Engineer: The target is PcaQ, the pca operon transcriptional activator of Caballeronia sordidicola, possibly just one domain. Its site spans strands, helices and loops.

Target sequence: MIGRIPEREQAVGFTFEPLYHESQLFVVKKNHPILNGETFSLHNITDYPFVITGFQESIRQDVERFLAAQGIPLFEPTVAINNPDLGRNLLSKSDAIWCTPLGVVEQDIVAGTLVELPIDTSYLRATIGMTTRADQPLEGLNLAFAETIRVITQNLADTF

Starting 70-residue minibinder: SNIPFNVSGLDPEQLMRAMVEVIRAFKAMGRNDLAEQARQRMLPVMSKAAREDPGQRASAERAIEALRRA

Analyst: Every structure and outcome here is computed, not measured.

Engineer: The binder's strand residue Asn6 grazes target Phe14 and Thr131. Does Asn6→Trp strengthen or weaken the complex?

Analyst: It greatly weakens the predicted complex. No reliable pose emerges; perhaps the indole is too bulky here.

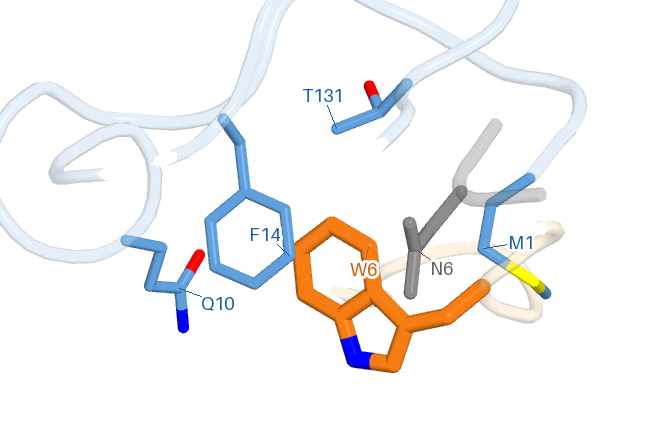
Asn6→Trp, old side chain gray and new orange, with target Phe14 and Thr131 in blue. These views use one predicted model apiece and draw its polar contacts as dashes; the text counts only contacts that most of the models share.

Engineer: Ser1, opening the strand, hydrogen-bonds to target Asp62 and the Thr127 backbone. Is Ser1→Gln less sticky?

Analyst: Yes, much less, by prediction. Its placement is uncertain, leaving the cause unexplained.

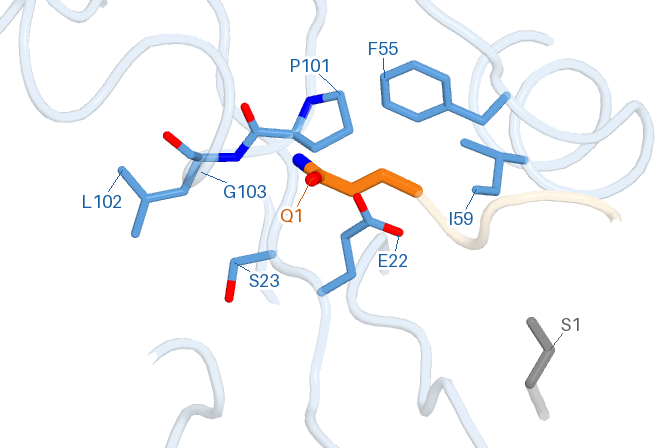
Ser1→Gln overlaid on the earlier pose, with target Glu22, Phe55 and Ile59.

Engineer: Helical Leu15 touches target Leu141, Asn142 and Phe145; the binder's Met42 touches Phe145 and Thr148. How would affinity compare with Leu15→Phe/Met42→Val?

Analyst: Predicted affinity is far lower, without a dependable pose. Hydrophobic fit may suffer, but neither mutation can be singled out.

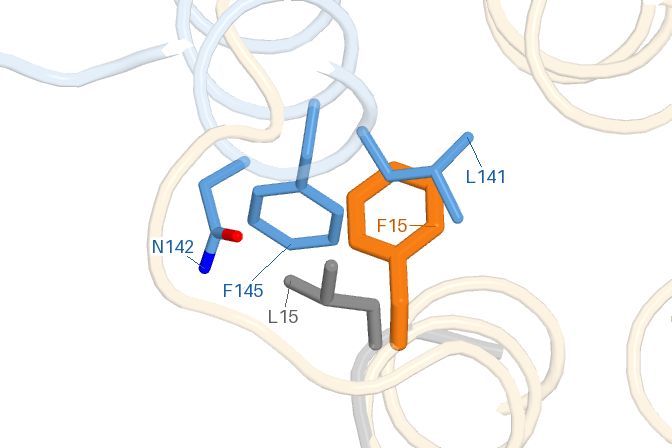
Leu15→Phe overlaid on the earlier pose, with target Leu141, Asn142 and Phe145.

Engineer: Strand residue Asn2 rests against target Phe16. What does Asn2→Ala do to the complex?

Analyst: It weakens the modelled complex. The pose is unresolved, but a methyl may be too short to reach that ring.

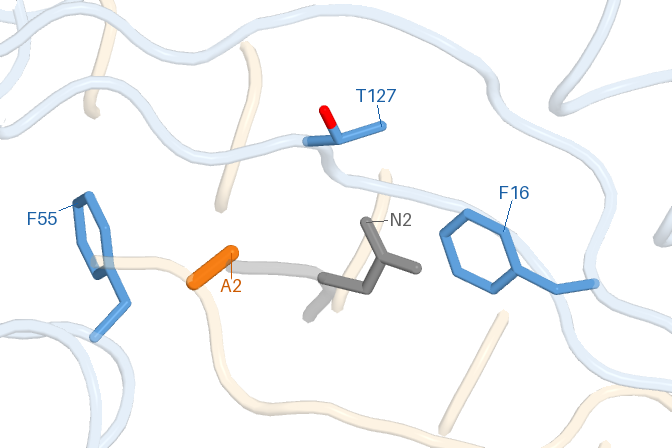
Asn2→Ala overlaid on the earlier pose, with target Phe16 and Thr127.

Engineer: Loop residue Ser8 touches target Thr132 and Arg133, hydrogen-bonding to the latter's backbone. Does Ser8→Ile reduce stickiness?

Analyst: Yes, predicted stickiness falls sharply. No trustworthy pose results; losing the hydroxyl's bond is a plausible cause.

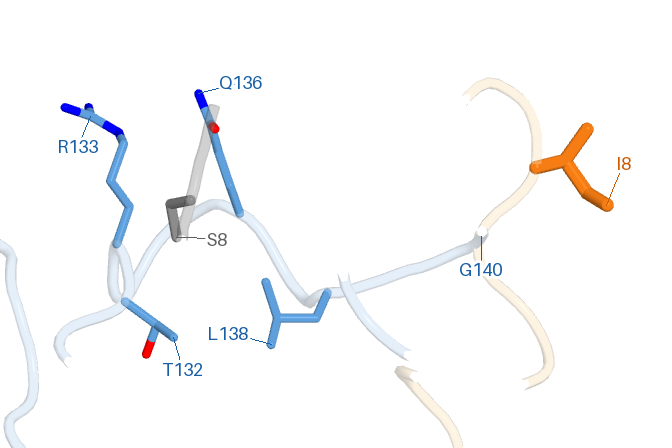
Ser8→Ile overlaid on the earlier pose, with target Thr132 and Arg133.

Engineer: In that loop, Leu10's backbone hydrogen-bonds to target Asn142. Imagine Leu10→Phe: how does affinity compare?

Analyst: Expected affinity is lower, with no settled pose. The ring might distort the loop.

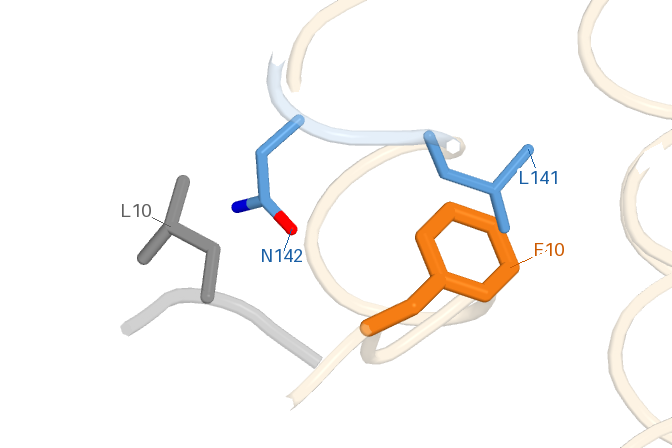
Leu10→Phe overlaid on the earlier pose, with target Leu141 and Asn142.

Engineer: Does Leu10→Ile, at that same backbone contact, strengthen or weaken the complex?

Analyst: It weakens the predicted complex severely, again without a clear pose. Since isoleucine matches leucine's size, shape probably matters here.

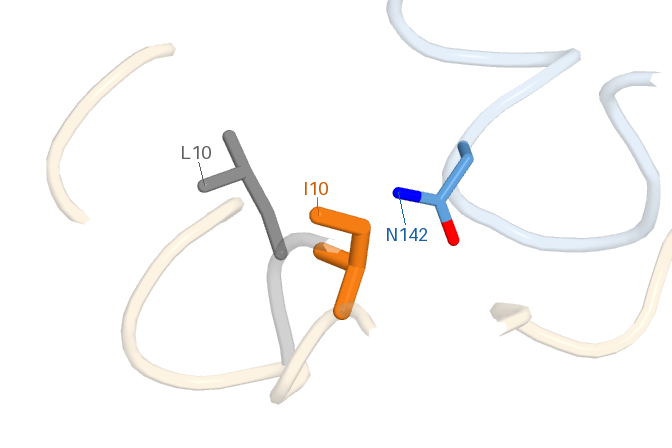
Leu10→Ile overlaid on the earlier pose, with target Asn142.

Engineer: Still on the starting design, strand residue Pro4 contacts target Phe16 and Thr131. Is Pro4→Ala less sticky?

Analyst: No, it is predicted to be stickier, and carries forward. Alanine keeps those contacts, adds target Ile5 and Met130, and pairs backbones with Gly3. Removing proline frees an amide hydrogen and relaxes the backbone, probably helping strand pairing.

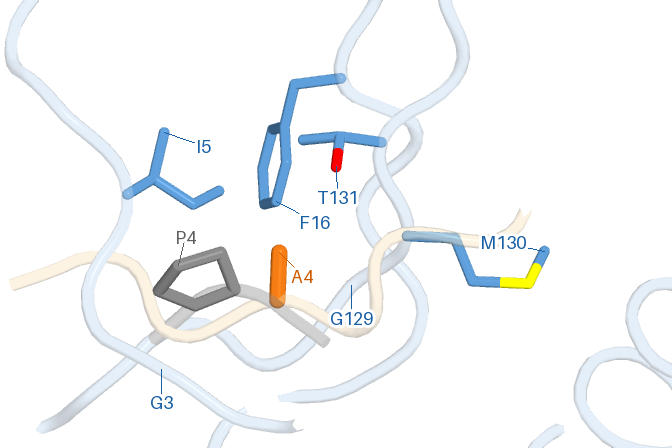
Pro4→Ala with target Gly3, Ile5, Phe16 and Met130.

Engineer: Suppose Ala4→Lys replaces that alanine, with all those contacts. How does affinity compare with the best design so far?

Analyst: Computed affinity is comparable, so alanine stays. Lysine touches target Phe16 and Thr131 without the Gly3 bond, suggesting that escaping proline matters more than that particular bond.

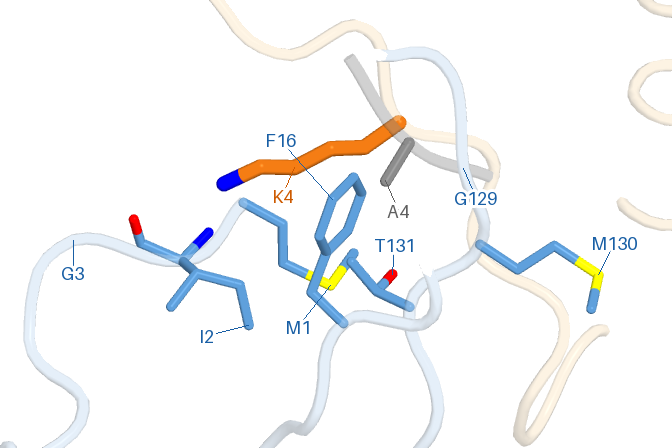
Ala4→Lys with target Gly3, Phe16 and Thr131.

Engineer: Glu21, on the first helix, brushes target Met1 and Ile2. Does Glu21→Val strengthen the complex?

Analyst: It weakens the modelled complex, although valine sits against target Ile2. The contacts offer no clear explanation; valine's poorer helix propensity may contribute.

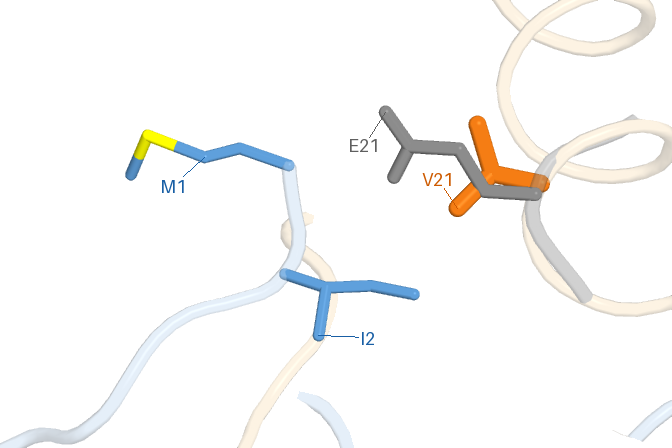
Glu21→Val with target Met1 and Ile2.

Engineer: Asp33, on the second helix, has no lasting target contact. Does Asp33→Arg make the binder less sticky?

Analyst: No, far stickier in the prediction, and it is kept. Arginine makes no lasting contact either. Elsewhere, binder Gly9 and Glu21 gain hydrogen bonds to target Asn142 and Ile2 respectively, and binder Met29 meets target Glu22. The charge reversal may act indirectly, by changing how the helices settle.

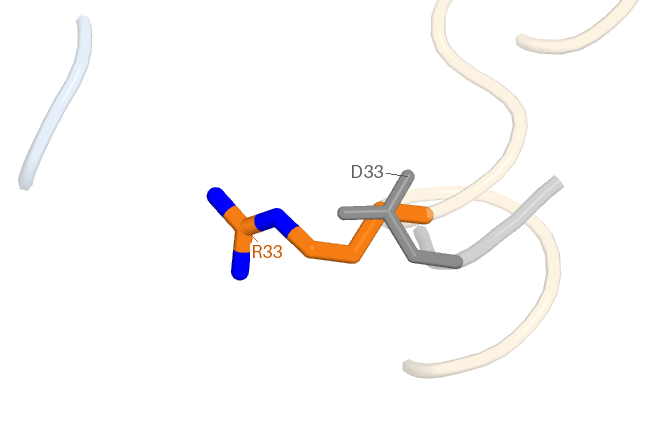
Asp33→Arg, with no target residue near enough to draw.

Engineer: Binder Asn2 still leans on target Phe16. How would affinity compare with Asn2→Ile?

Analyst: It is predicted to be roughly unchanged, so asparagine stays. Isoleucine also reaches Phe16. Alongside the alanine step, this suggests that reach matters more than polarity.

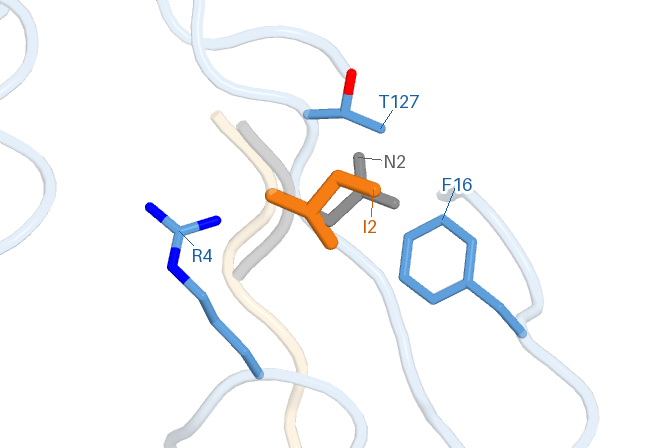
Asn2→Ile with target Arg4, Phe16 and Thr127.

Engineer: Strand residue Phe5 contacts target Ile2 and Ile149 and pairs backbones with Gly129 and Thr131. Binder Glu21 bonds to target Ile2's backbone. Does Phe5→Leu/Glu21→Asn strengthen or weaken the complex?

Analyst: It weakens the computed complex. Leucine keeps the pairing but trades target Ile149 for Phe145, while the shorter asparagine loses the Ile2 bond. Either mutation could be responsible.

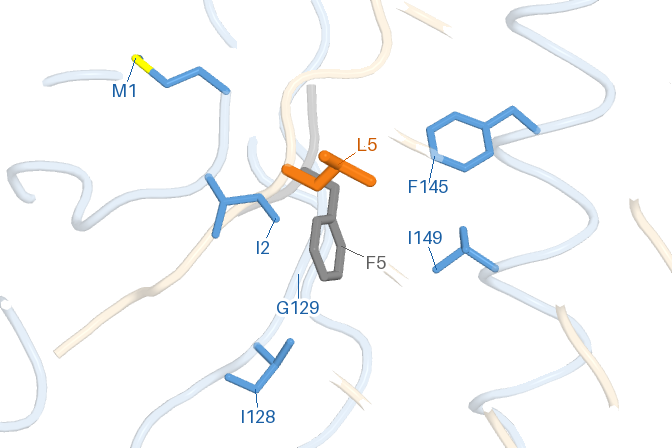
Phe5→Leu with target Ile2, Phe145 and Ile149.

Engineer: Binder Ser1 now touches target Arg4, besides bonding to Asp62 and Thr127. Is Ser1→Met less sticky?

Analyst: No, about equally sticky by prediction, so serine stays. Methionine keeps the backbone pairing and lies against target Asp62 and Ala126. That packing may offset the lost hydrogen bond, and size alone seems not to explain glutamine's result.

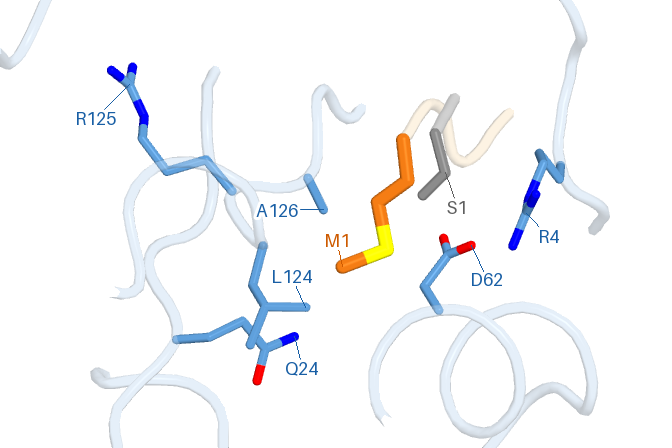
Ser1→Met with target Arg4, Asp62 and Ala126.

Engineer: On the binder's helices, Ala25 touches target Phe55, and Leu34 touches target Ile152. What happens to affinity with Ala25→Phe/Leu34→Lys?

Analyst: Predicted affinity is higher, and both carry forward. Phenylalanine reaches target Ile2 and Ile128. Lysine lies along target Ile152 and Leu156, hydrogen-bonding to Ile152's backbone. Extra hydrophobic burial and the new bond could each help, but this step cannot separate them.

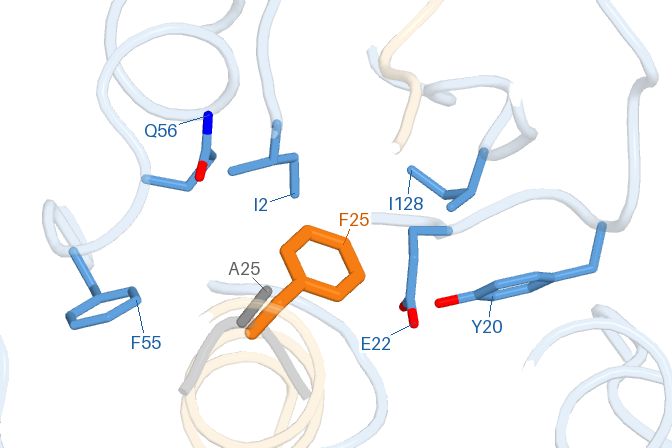
Ala25→Phe with target Ile2, Phe55 and Ile128.

Engineer: Arg24, on the first helix, rests on target Phe55. Does Arg24→Trp strengthen or weaken the complex?

Analyst: Neither appreciably, in the prediction, so arginine stays. Tryptophan finds no steady partner, suggesting that this contact contributes little.

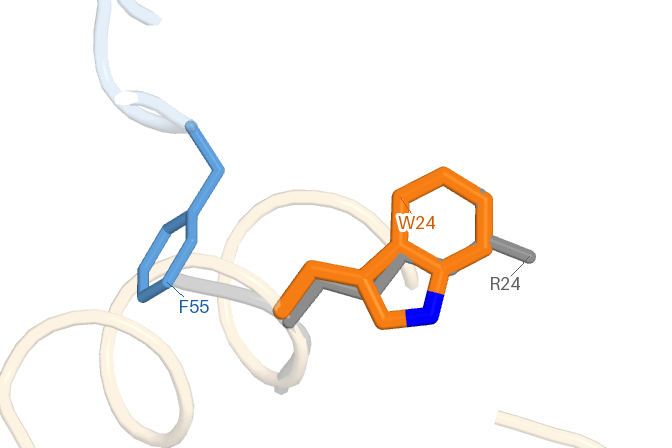
Arg24→Trp with target Phe55.

Engineer: Binder Leu15 now contacts target Leu141 and Phe145. Does Leu15→Met reduce stickiness?

Analyst: No, expected stickiness is similar, and leucine stays. Methionine keeps both contacts and adds target Asn142, while binder Gly9 and Leu10 lose their bonds to it. These changes may cancel.

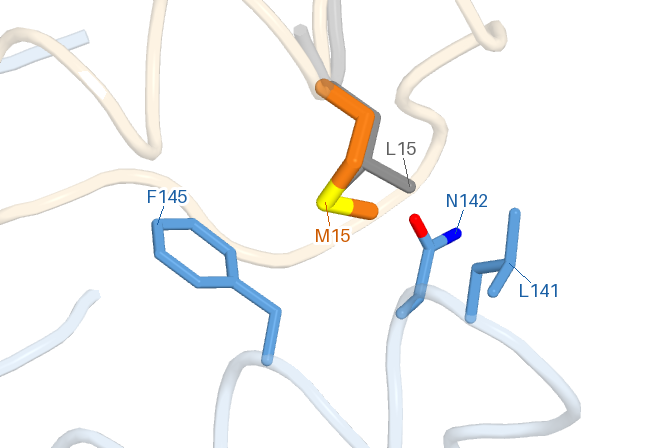
Leu15→Met with target Leu141, Asn142 and Phe145.

Engineer: Which design is best overall?

Analyst: The one carrying Pro4→Ala/Ala25→Phe/Asp33→Arg/Leu34→Lys. It is predicted to bind far better than the start, with a confidently modelled interface.

Its sequence: SNIAFNVSGLDPEQLMRAMVEVIRFFKAMGRNRKAEQARQRMLPVMSKAAREDPGQRASAERAIEALRRA

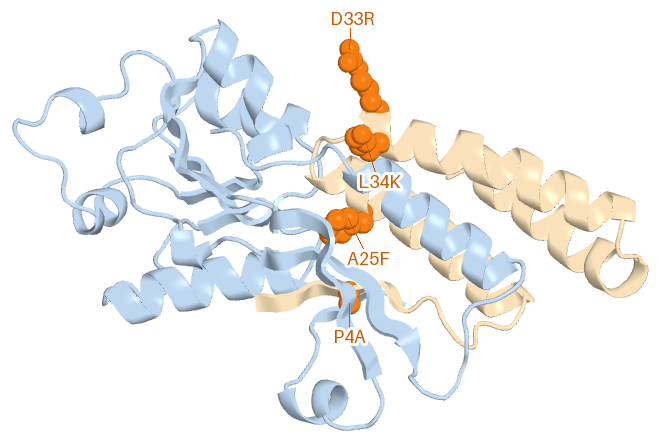
The final complex, target pale blue and binder pale orange, with side chains changed from the start as orange spheres.

Engineer: What does this target want from a binder?

Analyst: The predictions favor a strand pairing with target Thr127, Gly129 and Thr131, and with the target's amino terminus. Along the binder, they favor serine or methionine at position 1, asparagine or isoleucine at 2, and alanine or lysine at 4, while retaining Phe5, Ser8 and Leu10.

On the helices, they favor hydrophobic side chains, including binder Leu15, Val22, Phe26 and Met42, covering target Leu141, Phe145, Ile149 and Ile152. They also favor keeping binder Glu21, combining Phe25 with Lys34, and placing arginine at 33, outside the interface.

They disfavor glutamine at binder position 1, alanine at 2, proline at 4, tryptophan at 6, isoleucine at 8, phenylalanine or isoleucine at 10, and valine at 21, along with the pairs Leu15→Phe/Met42→Val and Phe5→Leu/Glu21→Asn.